# Engineering a minibinder against sporulation protein YqfC

The target is sporulation protein YqfC from Agathobacter: MKMQKVTDSFELPKDIVLGLPIVTAYGYNELTIENHKGILSFSDKAITVRAADSTIKISGSRLEIKEFTKDLIIIAGHLKGVIYEY

The starting design is an 81-residue minibinder: MELELELEALGADSENAEEVKKEIAKEVLKKFEKVKKKVKGDGEEAKKALQEFMVEALNIAFDLMIAKNVDSLKVKLKLKV

Modelled complex:
């Protein structure tokens, strides 16, 4: 067999290897986004967050950014939708 | 119109975070002063300018935290009209 089994690898969790966004909703009023790449737009009705390979659009009302760090965004308000665009 | 900017260092990397806090505050306040000069009245144009400032300010903080490898800094930014 010419090809070595180097392709026979264990799988790492994709969010660790690729830095994929992790979106967690807590009820109807709080959304956390981990592994973000910044913010593209903000209003009280819509927030657009950049991710490694996508854009995440959060819709709702009275939206605010409760917490913002290098790795985490916490969005509060009345949440209506989360849409991925990739 | 008032800007409320709160920067909080989390955890043990406080010395590097304190320097980044000062730089973020300086740059964000500089941009805020420009927005104050442009924003006249209280219509949709003013609202849009303030929303764009919010995005710009948070991205300034993000870029500086990335550039300085600071992951222990929390940013809260609010505008009072």
């Amino acid at each position: 067999m010419k090809m070595q089994k180097v392709t026979d690898s264990f799988e790492l969790p994709k969010d660790i290897v690729l830095g994929l966004p992790i979106v967690t909703a807590y009820g109807y009023n709080e959304l956390t986004i981990e592994n973000h790449k910044g913010i593209l737009s903000f209003s009280d009705k819509a927030i657009t967050v950049r991710a490694a390979d996508s854009t995440i659009k959060i819709s709702g009302s009275r939206l605010e950014i409760k917490e913002f760090t290098k790795d985490l965004i916490i969005i509060a308000g009345h949440l209506k939708g989360v849409i991925y665009e990739y | 119109m008032e800007l409320e900017l709160e920067l909080e260092a989390l955890g043990a990397d406080s010395e590097n975070a304190e320097e980044v806090k000062k730089e973020i505050a300086k740059e964000v306040l500089k941009k805020f002063e420009k927005v104050k000069k442009k924003v006249k009245g209280d219509g949709e144009e003013a609202k849009k300018a303030l929303q764009e400032f919010m995005v710009e300010a948070l991205n300034i903080a993000f870029d500086l935290m990335i550039a300085k490898n600071v992951d222990s800094l929390k940013v809260k930014l609010k505008l009072k009209v």

All structures here are computational predictions, and every outcome is computed from the modelled interface rather than measured.

## The binder's second helix and second strand

Round 1 makes F62Y in the binder's second helix, where F62 rests against target H36, K37, G38, F68 and K70. Where this mutation is made, predicted affinity is essentially preserved. Tyrosine keeps all those partners except G38, so its ring probably does much the same job. The starting design remains the incumbent.

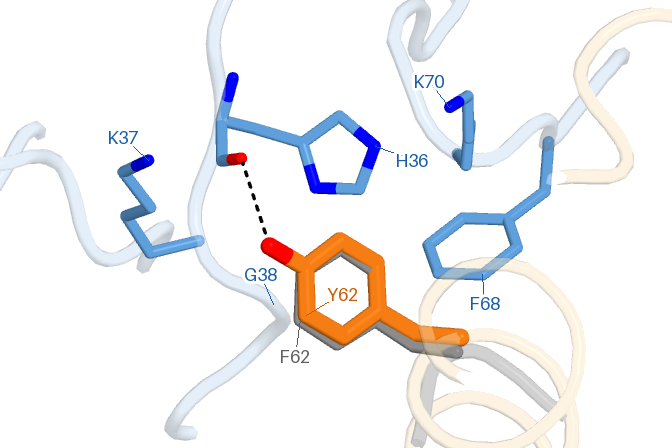
F62Y, with the old side chain in gray, the new one in orange, and target H36, K37, G38, F68 and K70 in blue. These views use one predicted model apiece and draw its polar contacts as dashes; the text counts only contacts that most of the models share.

Round 2 tests N59V, replacing a helix residue that hydrogen-bonds to the backbone of target I39. With N59V, the binder is predicted to bind far less tightly. The variant cannot be placed reliably on the target. Valine's side chain cannot form hydrogen bonds, which suggests that the asparagine's bond helps position the helix.

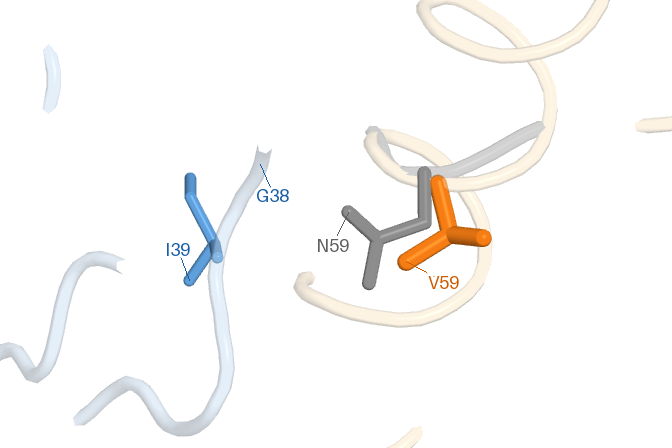
N59V laid onto the earlier design's pose, with target G38 and I39.

Round 3 makes L73H in the binder's second strand, where L73 only grazes target F68, T69 and K70. Against the incumbent, the variant loses on predicted affinity. Its binding position becomes uncertain. Such light contacts hardly explain the loss, though the more polar histidine may unsettle the binder's own packing.

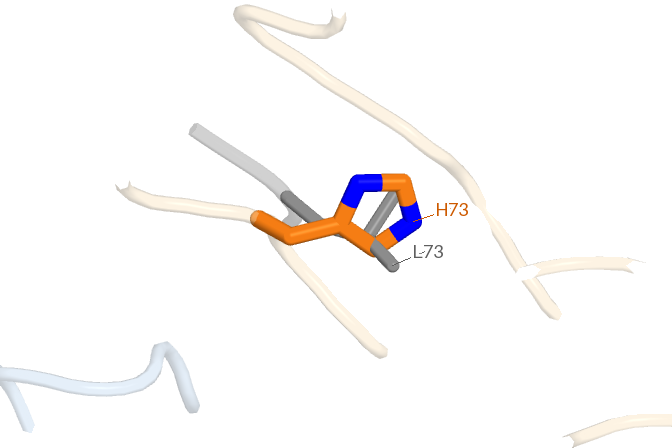
L73H, with no target residue close enough to be drawn.

Round 4 tests Q51D, earlier in the helix, where Q51 lies against target F42 and S43. Where Q51D is made, computed affinity climbs, and the variant becomes the incumbent. The shorter, negatively charged aspartate touches the same residues, so the contacts leave the gain unexplained.

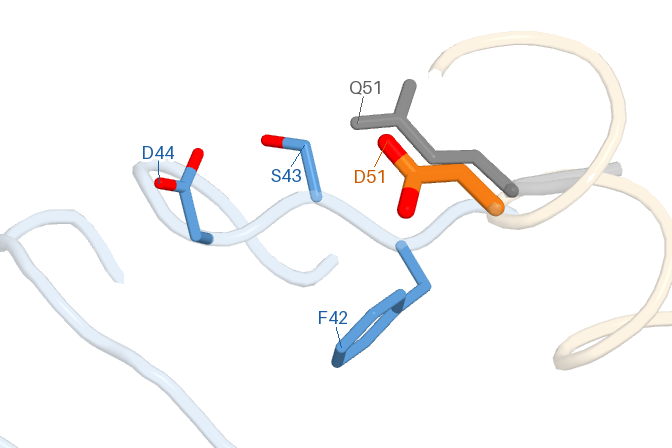
Q51D beside target F42, S43 and D44.

Round 5 repeats F62Y on the Q51D background, with binder F62 still meeting target H36, K37, G38, F68 and K70. With F62Y, the modelled binder appears to bind about as tightly, and the incumbent stands. Tyrosine retains every partner, and its added hydroxyl seems to bring neither benefit nor penalty.

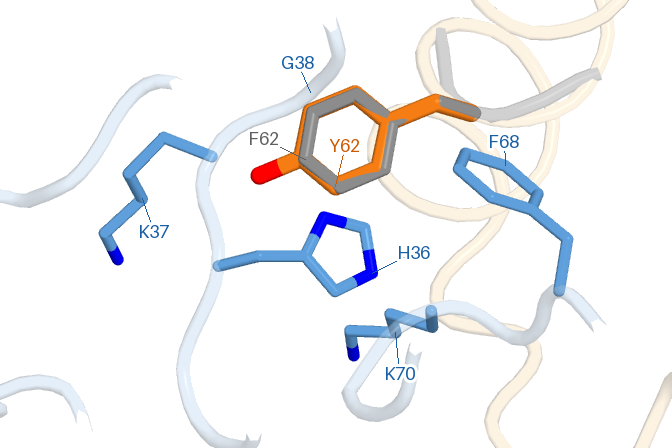
F62Y on the Q51D background, with target H36, K37, G38, F68 and K70.

## The end of the helix and the adjoining loop

Round 6 makes M65D near the end of the binder's helix, where methionine lies across target F68, T69 and K70. Against the incumbent, the M65D variant loses on computed affinity. Aspartate reaches only target K70, forming a salt bridge, and binder V70 gains a backbone hydrogen bond to the same lysine. These polar links probably fail to repay the loss of methionine's broader nonpolar contact, since charged groups must shed water to pair.

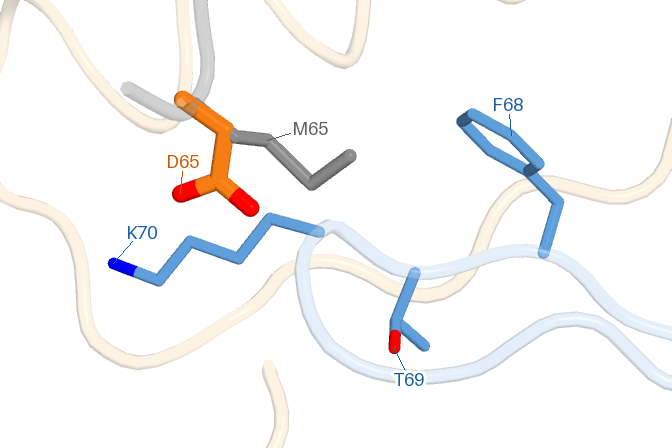
M65D beside target F68, T69 and K70.

Round 7 tests V70Y in the binder's loop, where valine just brushes target K70. Where V70Y is made, predicted affinity falls. Tyrosine touches that lysine just as lightly, while binder M65 loses its contact with target F68. The bulky ring may therefore act indirectly, by disturbing the end of the helix.

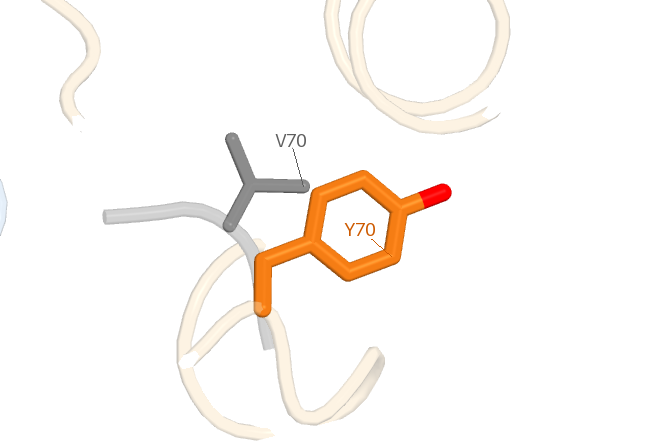
V70Y, with no target residue near enough to show.

Round 8 makes N69S at the neighboring loop position, which in the incumbent has only glancing contact with target K70. With N69S, the binder is expected to bind about as tightly, and the mutation is not kept. Serine has no consistent target partner, suggesting that the asparagine's contact contributes little.

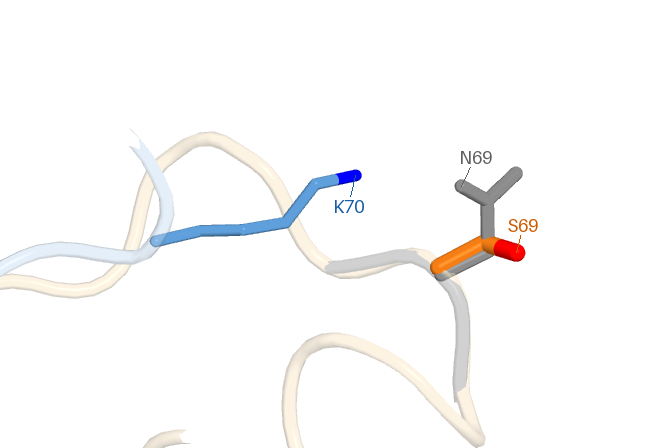
N69S beside target K70.

## Along the strand and the helix

Round 9 tests L79V in the binder's second strand, at a residue with no lasting contact with the target. Against the incumbent, the variant wins on predicted affinity, so Q51D+L79V is carried forward. Valine makes no lasting contact either. Its branched side chain generally suits β-strands and might steady this one, but the contacts offer no explanation.

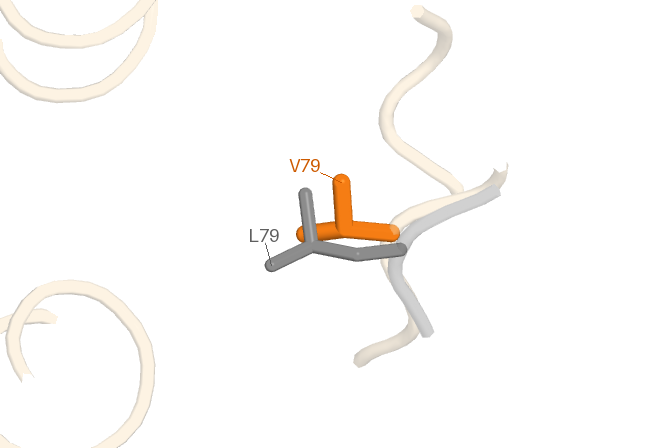
L79V, with no target residue within drawing distance.

Round 10 applies F62Y to this incumbent, whose F62 again lies against target H36, K37, G38, F68 and K70. Where the mutation is made, computed affinity holds roughly level, and phenylalanine stays. Tyrosine keeps the same partners, although binder L58 loses contact with target I65. The rings again seem interchangeable.

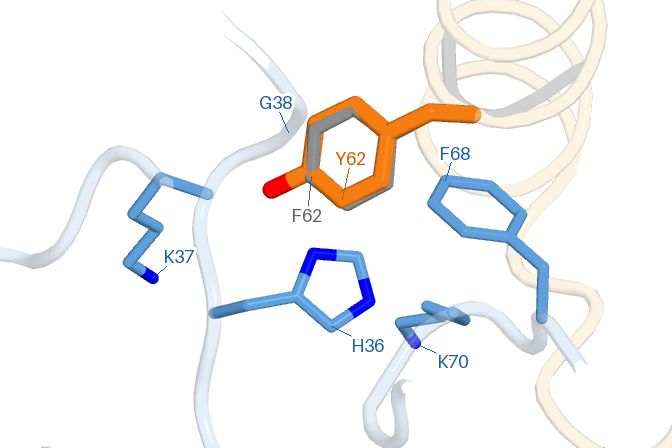
F62Y on the Q51D+L79V background, with target H36, K37, G38, F68 and K70.

Round 11 returns to M65D, with the binder's methionine still spanning target F68, T69 and K70. With M65D, the binder is predicted to bind less tightly. As before, aspartate pairs with target K70, and binder V70 gains its backbone hydrogen bond. This time binder K74 also loses its salt bridge to target E67. The loss of methionine's contacts is common to both attempts, making it the likelier cause.

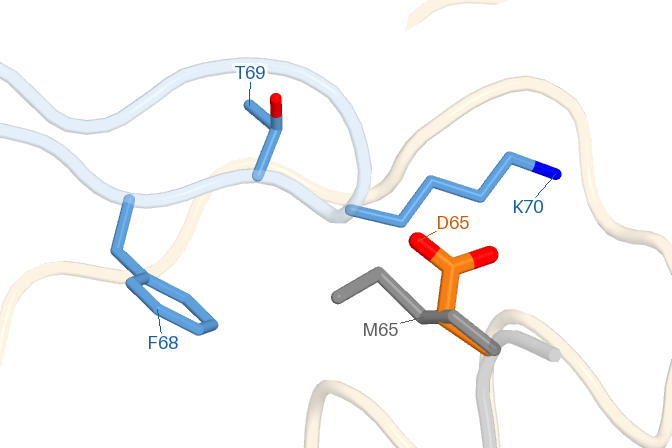
M65D on the Q51D+L79V background, with target F68, T69 and K70.

Round 12 makes L50A in the binder's helix, where leucine has no regular target partner. Against the incumbent, the variant comes out ahead on modelled affinity, and L50A+Q51D+L79V takes over. Alanine has no regular partner either, but binder V55 gains contact with target L40, while binder L58 loses contact with target I65. The smaller side chain may let the helix settle differently against the target.

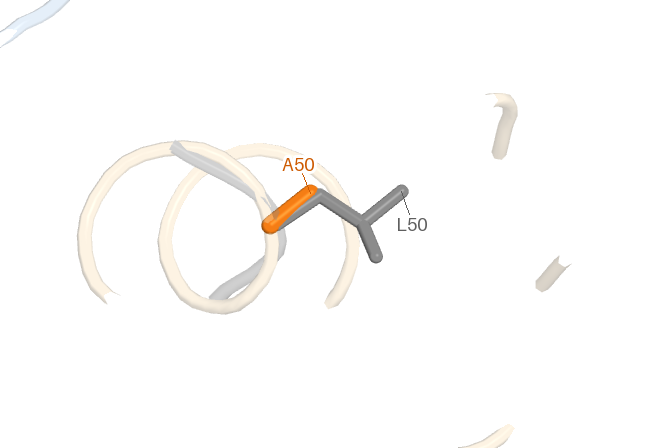
L50A, with no target residue close enough to appear.

Round 13 tests M54D, one turn along the helix, where methionine leans on target F42. Where M54D is made, predicted affinity drops sharply. Aspartate scarcely reaches the ring, and binder F62 loses contact with target G38. A short, charged side chain is probably a poor substitute for a long, flexible one that can cover an aromatic surface.

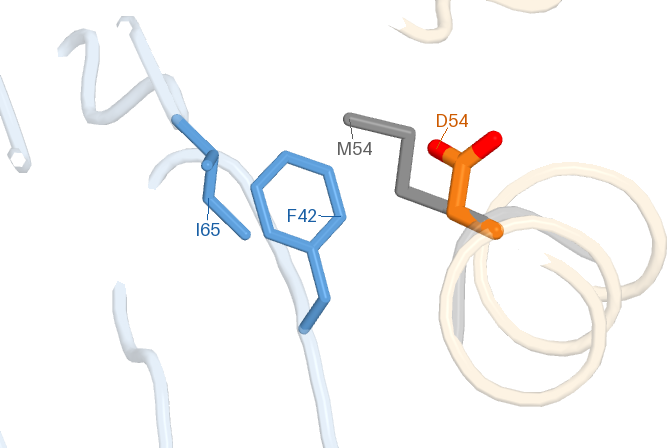
M54D beside target F42 and I65.

Round 14 makes V75E in the binder's strand. V75 both nestles against target F68 and shares a backbone-to-backbone hydrogen bond with it. With V75E, the binder is expected to bind much less tightly. No dependable bound arrangement emerges. Glutamate has the same backbone groups, so the likely trouble is a charged side chain where valine offers a nonpolar surface.

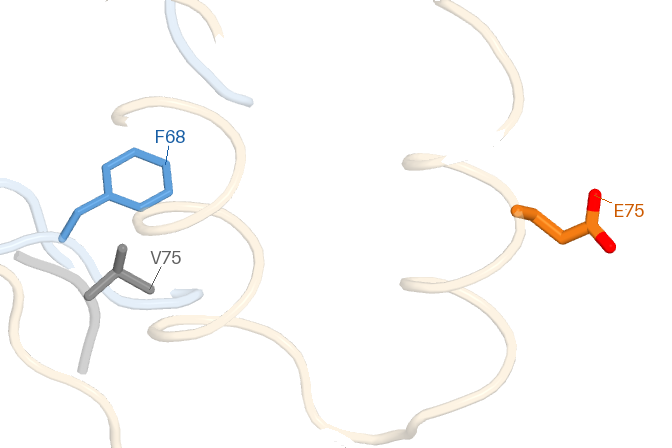
V75E laid onto the earlier design's pose, with target F68.

## Facing the target's loops

Round 15 tests D71E in the binder's loop, where the aspartate sits near another negative charge, the target's own D71. Against the incumbent, the variant roughly ties on predicted affinity and is not adopted. The longer glutamate forms a salt bridge with target K70 but remains close to target D71. The repulsion presumably persists, and the added pairing seems worth little.

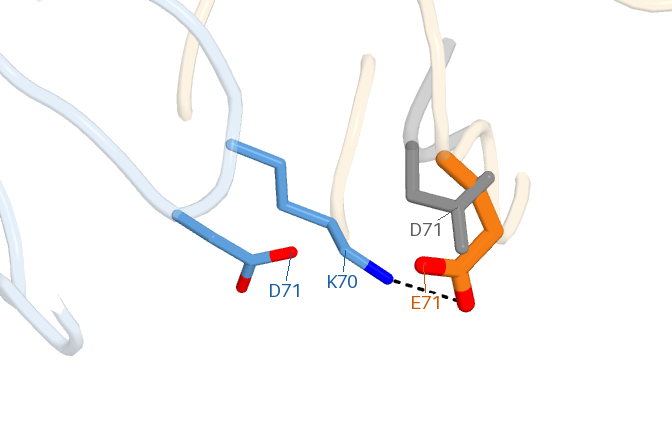
Binder mutation D71E beside target K70 and D71.

Round 16 makes F62R, replacing the binder ring that meets target H36, K37, G38, F68 and K70. Where F62R is made, computed affinity is about the same, and the incumbent stands. Arginine hydrogen-bonds to the backbones of target H36 and K70 and lies along target K37, F68 and K70, but brings its positive charge near that of K37. Elsewhere, binder M65 loses contact with target F68 and T69, while binder D71 is no longer close to target D71. These gains and losses plausibly cancel.

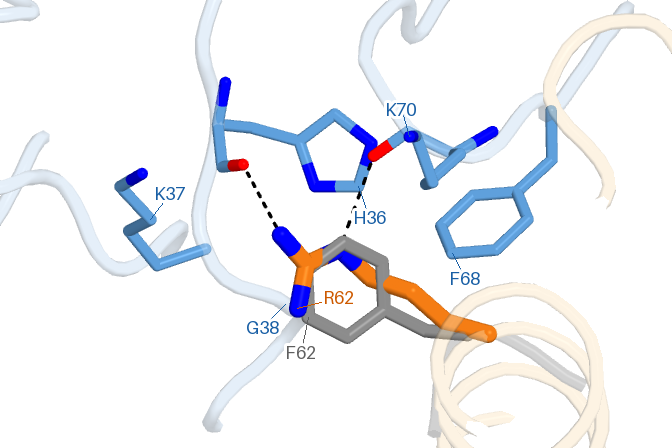
F62R among target H36, K37, G38, F68 and K70.

## The interface as a whole

The best design carries L50A+Q51D+L79V and is predicted to bind far more tightly than the starting design, through a confidently modelled interface.

Its sequence is: MELELELEALGADSENAEEVKKEIAKEVLKKFEKVKKKVKGDGEEAKKAADEFMVEALNIAFDLMIAKNVDSLKVKLKVKV

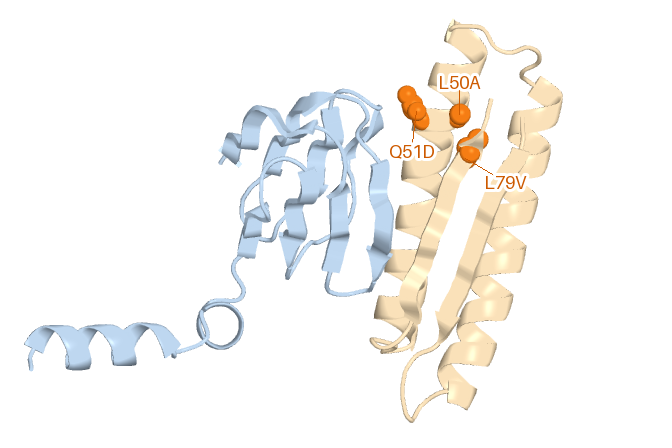
The whole final complex, with the target in pale blue, the binder in pale orange, and the side chains of L50A+Q51D+L79V as orange spheres.

The predictions favor a binder that lays a largely nonpolar helix face across target I39 to F42 and target F68. Binder M54 covers target F42, binder V55 spans target I39 to F42, and binder L58 bridges target I39 and F68, while binder M65 reaches target F68 to K70. Within this face, binder position 59 appears to need a side chain such as asparagine that can hydrogen-bond to the backbone of target I39. Binder position 62 accepts each large side chain tried: phenylalanine, tyrosine and arginine.

Alongside the helix, the favored design keeps a compact, nonpolar V75 whose backbone pairs with target F68. Binder K74 and K78 form salt bridges with target E67 and E64 respectively, though neither lysine is tested by mutation. The predictions also prefer aspartate to glutamine at binder position 51, and alanine at 50 and valine at 79 to the original leucines, even though the latter two positions lack consistent target contact.

The changes to avoid, by these predictions, are acidic replacements for binder M54, M65 or V75, loss of the hydrogen bond from binder N59, and the mutations L73H and V70Y. Neither new salt bridge to target K70 brings a computed gain, so preserving nonpolar contact with target F42 and F68 is favored over adding charge pairs.